Client: My target is a nucleotide-binding universal stress protein of the UspA family.

Target sequence: MYERILLATNGGVASEDAEAHAIELAASMDATLHVLYVVDEAVTTAYSGDEYVDEAEGPEHGLEEHGRETLDGVRERASEAGVETIDAMRYGDPAEAVVAYADDEDADLLVLGTKRRPDEYRSLLGSVTDRVVRLTHRPTTVVKTETAD

Starting minibinder: SIDVFAFFKEDTSEEEIKELLKEMKKFEDRANIYAVMQYEDDGNLGEKFYKYINGEWVELTEEEVLELQ

Folding the sequences together gives this model.
């Protein structure tokens, strides 16, 4: 049924539930799990106006290190569950990068994470996740984390 | 607890939908699982939400959907 599952993760607080869901689903379906981390260029250009940052070691480099750690962590947990992973890192707008990757690799299913936001009661999904769901033609599961208990 | 929303386009087969949701239930025992059917109406994206109740997938009302947000 599904052979290629794409997990898009940013390693944030809401990501662990989505990562676990994707690993369990891939294990259940005997699917290969693609794990994608997107370095958001809008975040890397957001500087404090009070500090000079060396361009060679700017904020993008820190996000790449975080991304690698995130991918390695998911890979390790997936390996413990017997799930084969393919890691990838992309740069740019997260929603566009996720959709493009899914199209390039012909993903059968996308898995994304989001969290409940009390000050956004009228919004089911976060802005990146909402855009992905609206842009892709592929089935997508969104794992919404409740407030931490 | 977590909520899991499975989004499908209106042309997704009932068999594919049922198989995915069946596989999720094997390991998501305590999650709330919803199916969301996306459709286009005059160029606008619409969505219908369903929850599994008493052996059947039951469409949620607008009020129930707002309570999920």
């Amino acid at each position: 049924m599904y052979e290629r599952i794409l997990l898009a993760t940013n390693g944030g607080v809401a990501s662990e539930d989505a990562e676990a869901h994707a690993i369990e689903l891939a294990a259940s379906m005997d699917a290969t799990l693609h794990v994608l981390y997107v370095v958001d260029e809008a975040v890397t250009t957001a500087y404090s106006g009070d500090e000079y940052v060396d361009e060679a070691e700017g904020p993008e480099h820190g996000l790449e290190e975080h991304g690698r750690e995130t991918l390695d962590g998911v890979r390790e947990r997936a390996s413990e569950a017997g799930v084969e992973t393919i890691d990838a890192m992309r740069y740019g707008d997260p929603a566009e990068a996720v959709v493009a990757y899914a199209d390039d690799e012909d993903a059968d299913l996308l898995v994304l994470g989001t969290k409940r936001r009390p000050d956004e009661y009228r919004s089911l999904l976060g802005s990146v996740t909402d855009r992905v769901v609206r842009l892709t033609h592929r089935p997508t599961t969104v794992v919404k984390t409740e407030t931490a208990d | 607890s977590i909520d899991v929303f499975a989004f499908f386009k209106e042309d997704t087969s009932e068999e594919e939908i049922k198989e995915l949701l069946k596989e999720m239930k094997k390991f998501e025992d305590r999650a709330n699982i919803y199916a969301v059917m996306q459709y286009e109406d005059d160029g606008n994206l619409g969505e219908k939400f369903y929850k599994y109740i008493n052996g059947e997938w039951v469409e949620l009302t607008e009020e129930e959907v707002l309570e999920l947000q």

How does the binder sit?

Consultant: The structures and outcomes here all come from computation, not measurement. The binder's first strand pairs with the target's strand through backbone hydrogen bonds to Thr140, Val142 and Lys144. Its first helix lies against the target's His21, Leu25 and Met29, while its third strand and tail reach the region around Leu124 and Arg134.

Client: What does A6S do?

Consultant: Predicted affinity rises. In the binder's first strand, Ala6 only grazes the target's Thr140 and Thr141, whereas serine hydrogen-bonds to Thr141, which probably steadies the paired strands. A6S is kept.

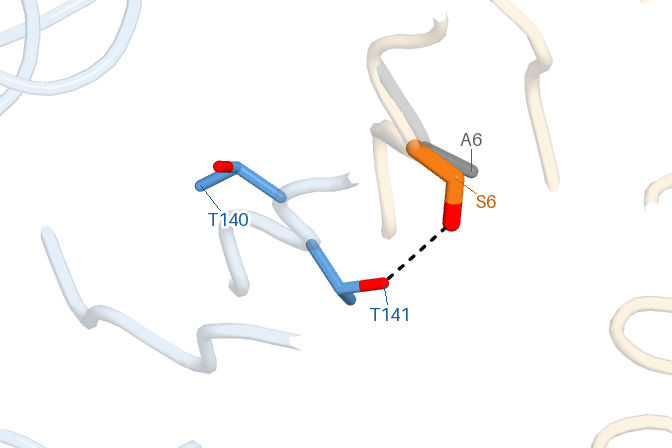
A6S beside the target's Thr140 and Thr141, with the old side chain gray, the new one orange and target residues blue. In every panel, a dashed line is a polar contact in that particular model; only those that persist from model to model count as bonds in the text.

Client: And adding I2V/D3E/F5T in that strand?

Consultant: That design ranks lower and is dropped. Val2 still touches the target's Asp17, and Glu3 gains a salt bridge to Arg116. Thr5 keeps the backbone bond to Val142 but loses phenylalanine's packing against Leu124 and Lys144. That loss is a plausible cause, though the substitutions cannot be separated.

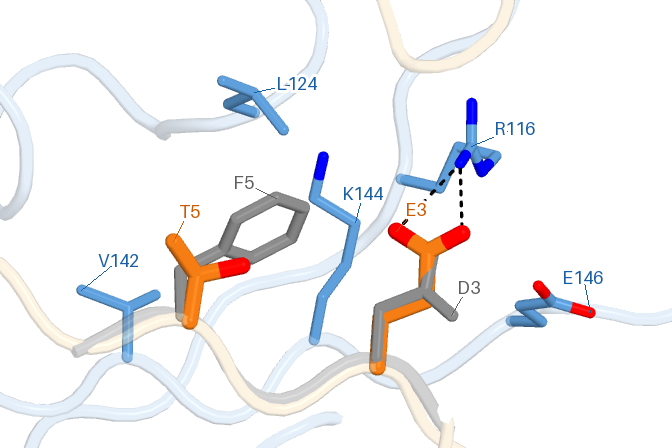
D3E and F5T with the target's Arg116, Leu124, Val142, Lys144 and Glu146.

Client: How about F27I, in the first helix?

Consultant: The ranking hardly moves, so Phe27 stays. Isoleucine covers the same target residues, His21, Glu24 and Leu25, suggesting that this patch accepts hydrophobic bulk without needing a ring.

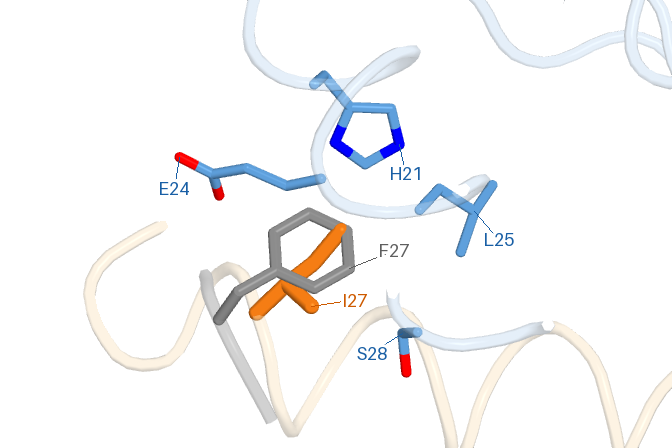
F27I with the target's His21, Glu24, Leu25 and Ser28.

Client: What happens with D3N?

Consultant: Predicted affinity holds level. The binder's Asp3 sits near the target's similarly charged Glu146. Asparagine replaces that repulsion with a hydrogen bond and keeps the backbone bond to Lys144. The friendlier chemistry brings no clear benefit, so Asp3 remains.

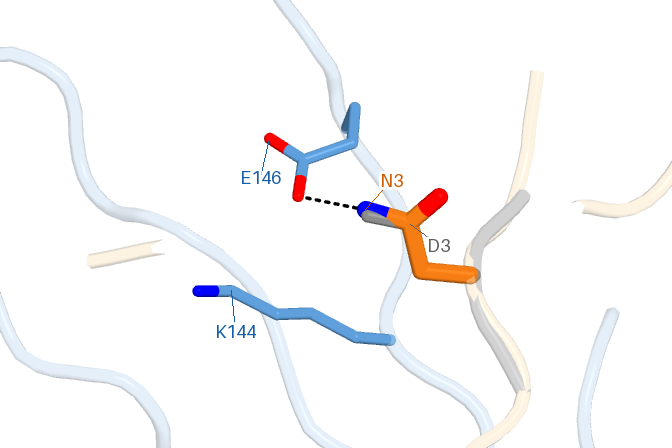
D3N with the target's Lys144 and Glu146.

Client: What about F7Y/F49E/Q69I?

Consultant: It is predicted to bind more weakly, and none of it is kept. Tyr7 retains the target's Val133 and Val142 but loses Leu125. In the third strand, Glu49 gives up phenylalanine's contact with Leu124, and the terminal Ile69 moves from Leu124 to Arg122. Uncovering those leucines may be costly, but no single substitution can be blamed.

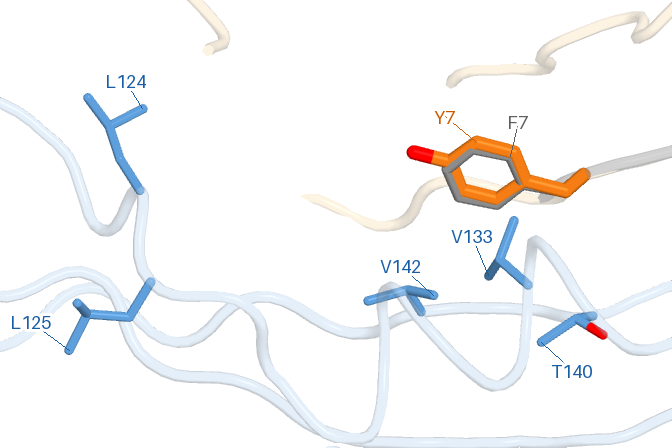
F7Y with the target's Leu124, Leu125, Val133, Thr140 and Val142.

Client: And L68W, in the second helix?

Consultant: Predicted affinity falls, so Leu68 stays. Leucine only brushes the target's Arg116, Leu124 and Lys144. Tryptophan finds no lasting contact, and the binder's Gln69 loses Leu124, so the large ring may unsettle the tail.

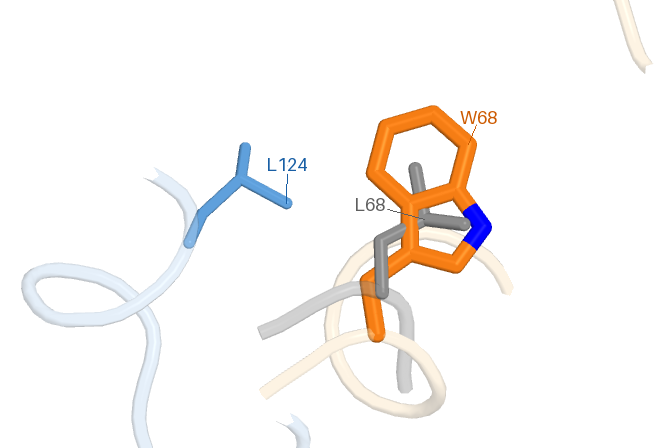
L68W near the target's Leu124.

Client: Does V65I, in the same helix, change anything?

Consultant: It ranks about level with the best design so far and is not adopted. Neither side chain touches the target consistently, and a new contact between the binder's Gln69 and the target's Ser123 makes no evident difference.

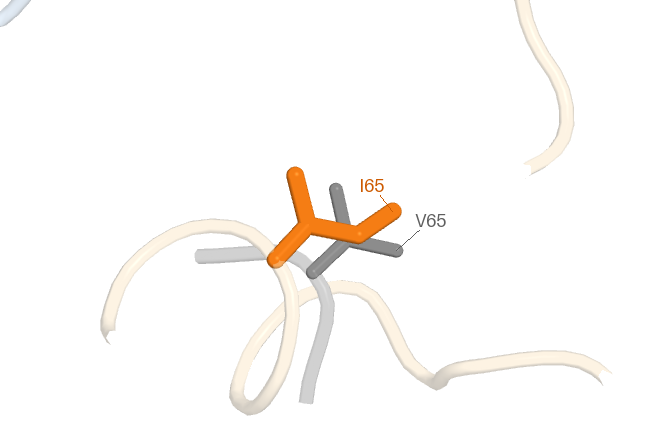
V65I, with no target residue close enough to be drawn.

Client: How does F8N/E19N/L45I fare?

Consultant: It ranks far lower and is discarded. Beforehand, the binder's Phe8 rests on the target's Pro139, Glu19 touches Met1, and Leu45 grazes Arg134. Afterwards the complex has no reliable predicted arrangement, so contacts cannot show which substitution does the damage.

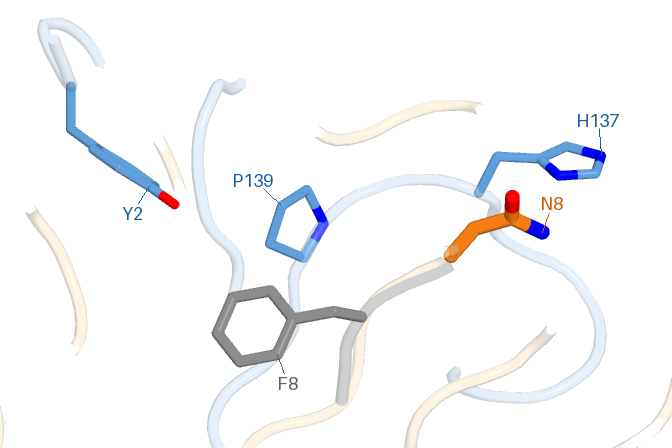
F8N with the target's Tyr2, His137 and Pro139.

Client: What does S6L give?

Consultant: Tighter predicted binding, and it becomes the best design so far. Leucine trades serine's hydrogen bond for packing against the target's Thr141, whose methyl group suits a nonpolar partner. The binder's Phe7 gains Thr140, and Lys9 gains Val133 and Thr136, although its first helix loses some contacts. Since serine and leucine both improve on alanine, engaging Thr141 seems to matter more than hydrogen bonding as such.

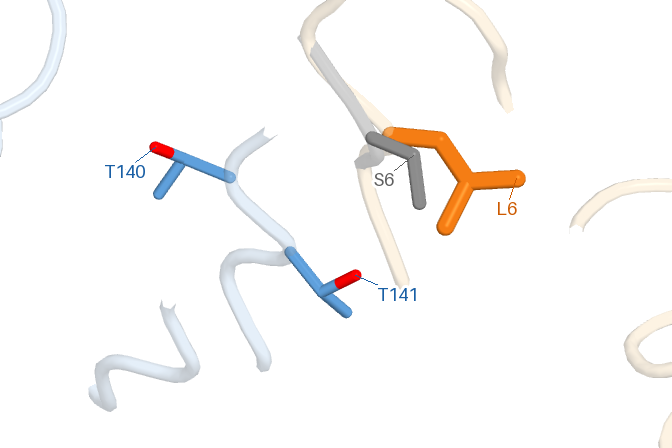
S6L with the target's Thr140 and Thr141.

Client: And E16K, in the first helix?

Consultant: Predicted affinity is essentially unchanged, so Glu16 stays. Lysine preserves the backbone bond to the target's Tyr2, forms a salt bridge with Asp108, and packs against Met1, Tyr2 and Pro139. Small losses elsewhere may offset this, but the contacts do not really explain the flat result.

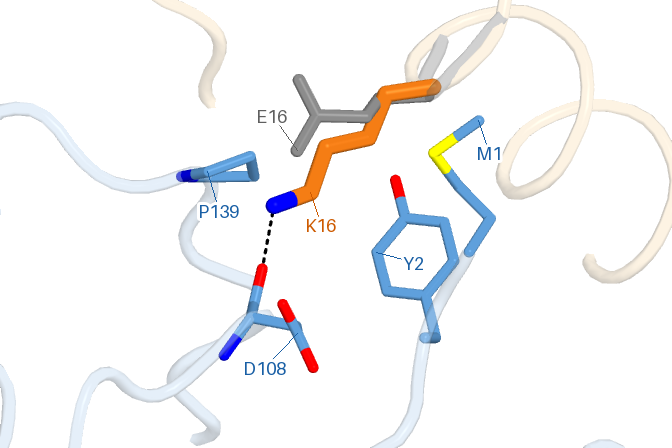
E16K with the target's Met1, Tyr2, Asp108 and Pro139.

Client: What about E23D, further along that helix?

Consultant: The design ranks lower and is set aside. Aspartate still hydrogen-bonds to the target's Ser28 but loses glutamate's packing on Met29, and the binder's Leu20 loses Leu25. The charge is the same, so glutamate's extra carbon probably supplies useful reach.

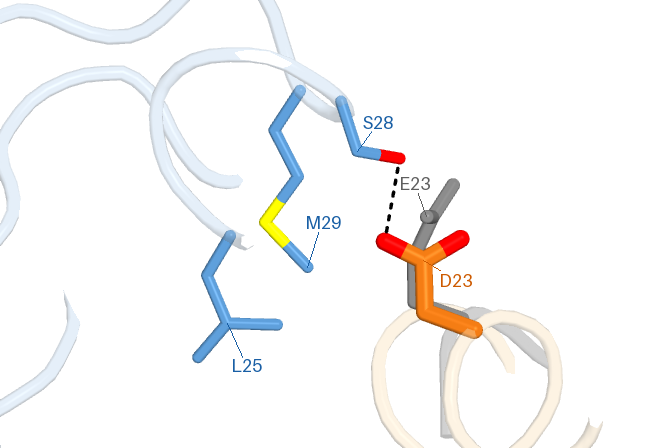
E23D with the target's Leu25, Ser28 and Met29.

Client: And L45M, in the third strand?

Consultant: There is no real shift in predicted affinity, and Leu45 remains. Both side chains lie against the target's Arg134, whose hydrocarbon stem can presumably accommodate either.

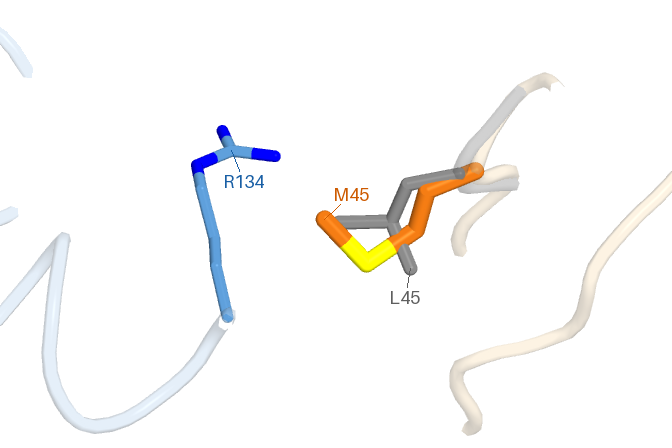
L45M with the target's Arg134.

Client: How does F7Y/F8M/K9Y, in the first strand, turn out?

Consultant: It is predicted to bind more tightly, and all three carry forward. Tyr7 packs against the target's Leu125, Val133 and Val142, keeping its backbone bond to Thr140. Met8 lets go of Pro139, while Tyr9 retains His137 but gives up lysine's hydrogen bonds to the backbone of Val133 and Thr136.

The binder's helix gains contacts: Leu20 with Pro139, Met24 with Thr141, and Phe27 with Leu25. Better seating of that helix could explain the rise, but no substitution earns individual credit. F7Y also appears in a lower-ranked design, so its context may matter.

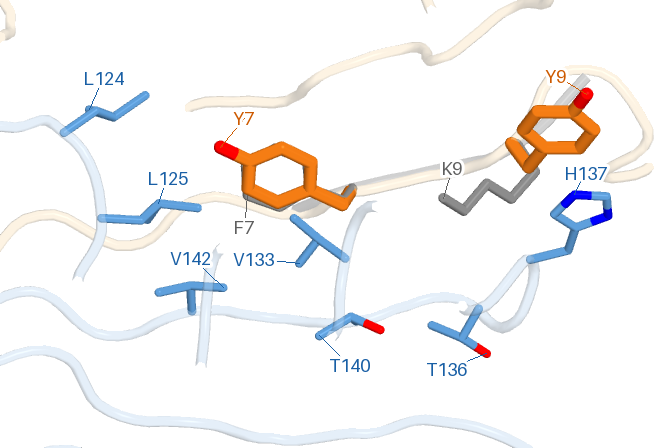
F7Y and K9Y with the target's Leu124, Leu125, Val133, Thr136, His137, Thr140 and Val142.

Client: What happens with L45K?

Consultant: Predicted affinity falls, so leucine is retained. Lysine makes only glancing contact with the target's Arg134, and the binder's Leu6 loses Thr141. Given that methionine is tolerated, a positive charge beside arginine is the likely problem.

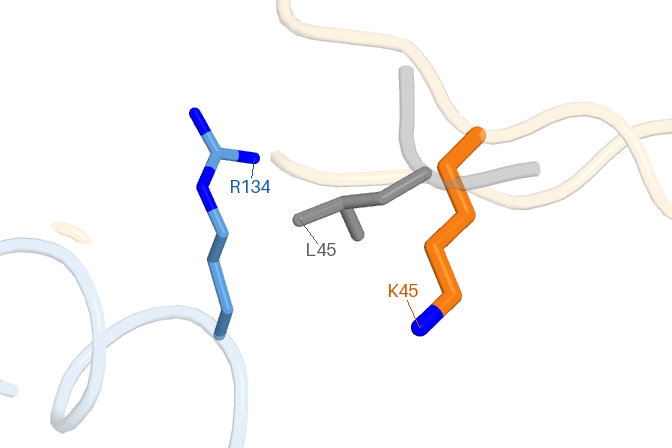
L45K with the target's Arg134.

Client: And Q38Y, in the second strand?

Consultant: This one ranks lower and is not kept. The binder's Gln38 hydrogen-bonds to the backbone of the target's Val133, whereas tyrosine merely skims Val133 and Arg134. New hydrogen bonds from the binder's Tyr9 and Gln69 apparently fail to make up for that well-placed amide.

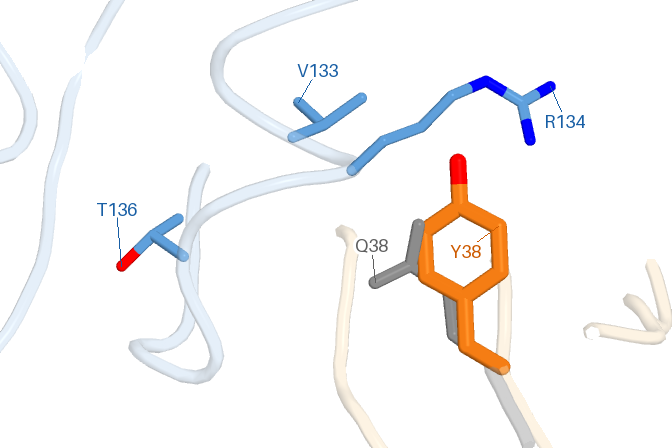
Q38Y with the target's Val133, Arg134 and Thr136.

Client: What about I2L/D3Y/E16Y?

Consultant: Weaker binding is predicted. Leu2 keeps the target's Asp17 and swaps Thr145 for Val143, Tyr3 packs on Glu146, and Tyr16 adds contacts with Met1 and Tyr2. However, the binder's Leu6 and Met24 both lose Thr141, and Leu20 loses Pro139. Gains at the edges may come at the center's expense, though the responsible substitution is unclear. All three are dropped.

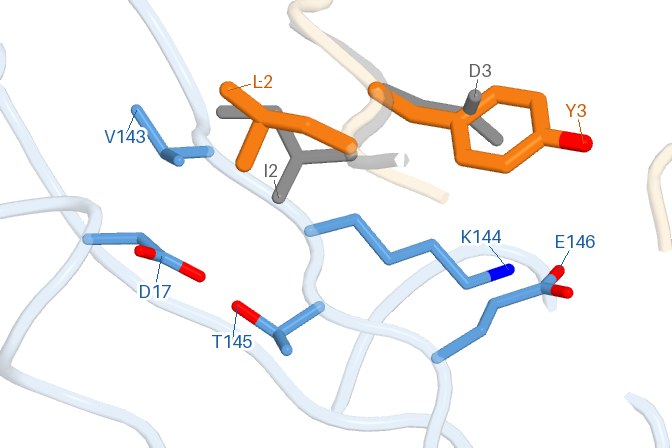
D3Y and I2L with the target's Asp17, Val143, Lys144, Thr145 and Glu146.

Client: Which design is best overall?

Consultant: The one carrying A6L/F7Y/F8M/K9Y relative to the start. It ranks far higher than the starting design, and its interface is confidently predicted.

Final sequence: SIDVFLYMYEDTSEEEIKELLKEMKKFEDRANIYAVMQYEDDGNLGEKFYKYINGEWVELTEEEVLELQ

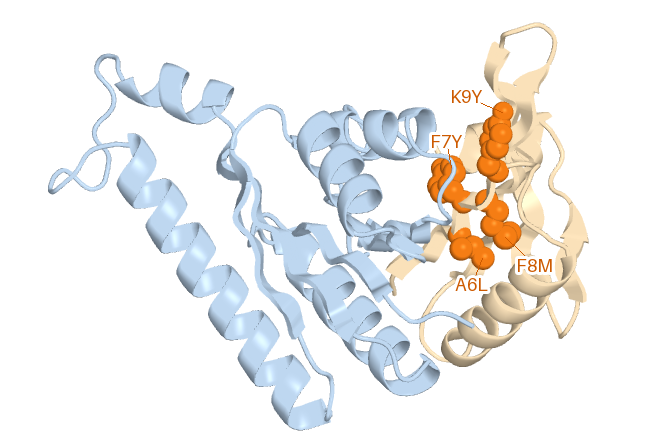
The final complex, with the target pale blue, the binder pale orange and side chains that differ from the start as orange spheres.

Client: So what does this target want from a binder?

Consultant: The predictions favor a strand paired with the target's Thr140 to Lys144, with binder Leu6 against Thr141 and aromatic rings at positions 5, 7 and 49 covering the target's Leu124, Leu125, Val133 and Val142. Tyr7, Met8 and Tyr9 are supported only as a set.

In the binder's helix, they favor nonpolar side chains at 20, 24 and 27, and glutamate at 23 to reach both Ser28 and Met29 of the target. Binder position 38 suits glutamine for bonding to the target's backbone, and 45 suits leucine or methionine against Arg134.

They argue against lysine at binder position 45, aspartate at 23, tyrosine at 38 and tryptophan at 68, and more tentatively against polar replacements for the rings at 5 and 49. Extra polar contacts from positions 3 and 16 bring no predicted gain.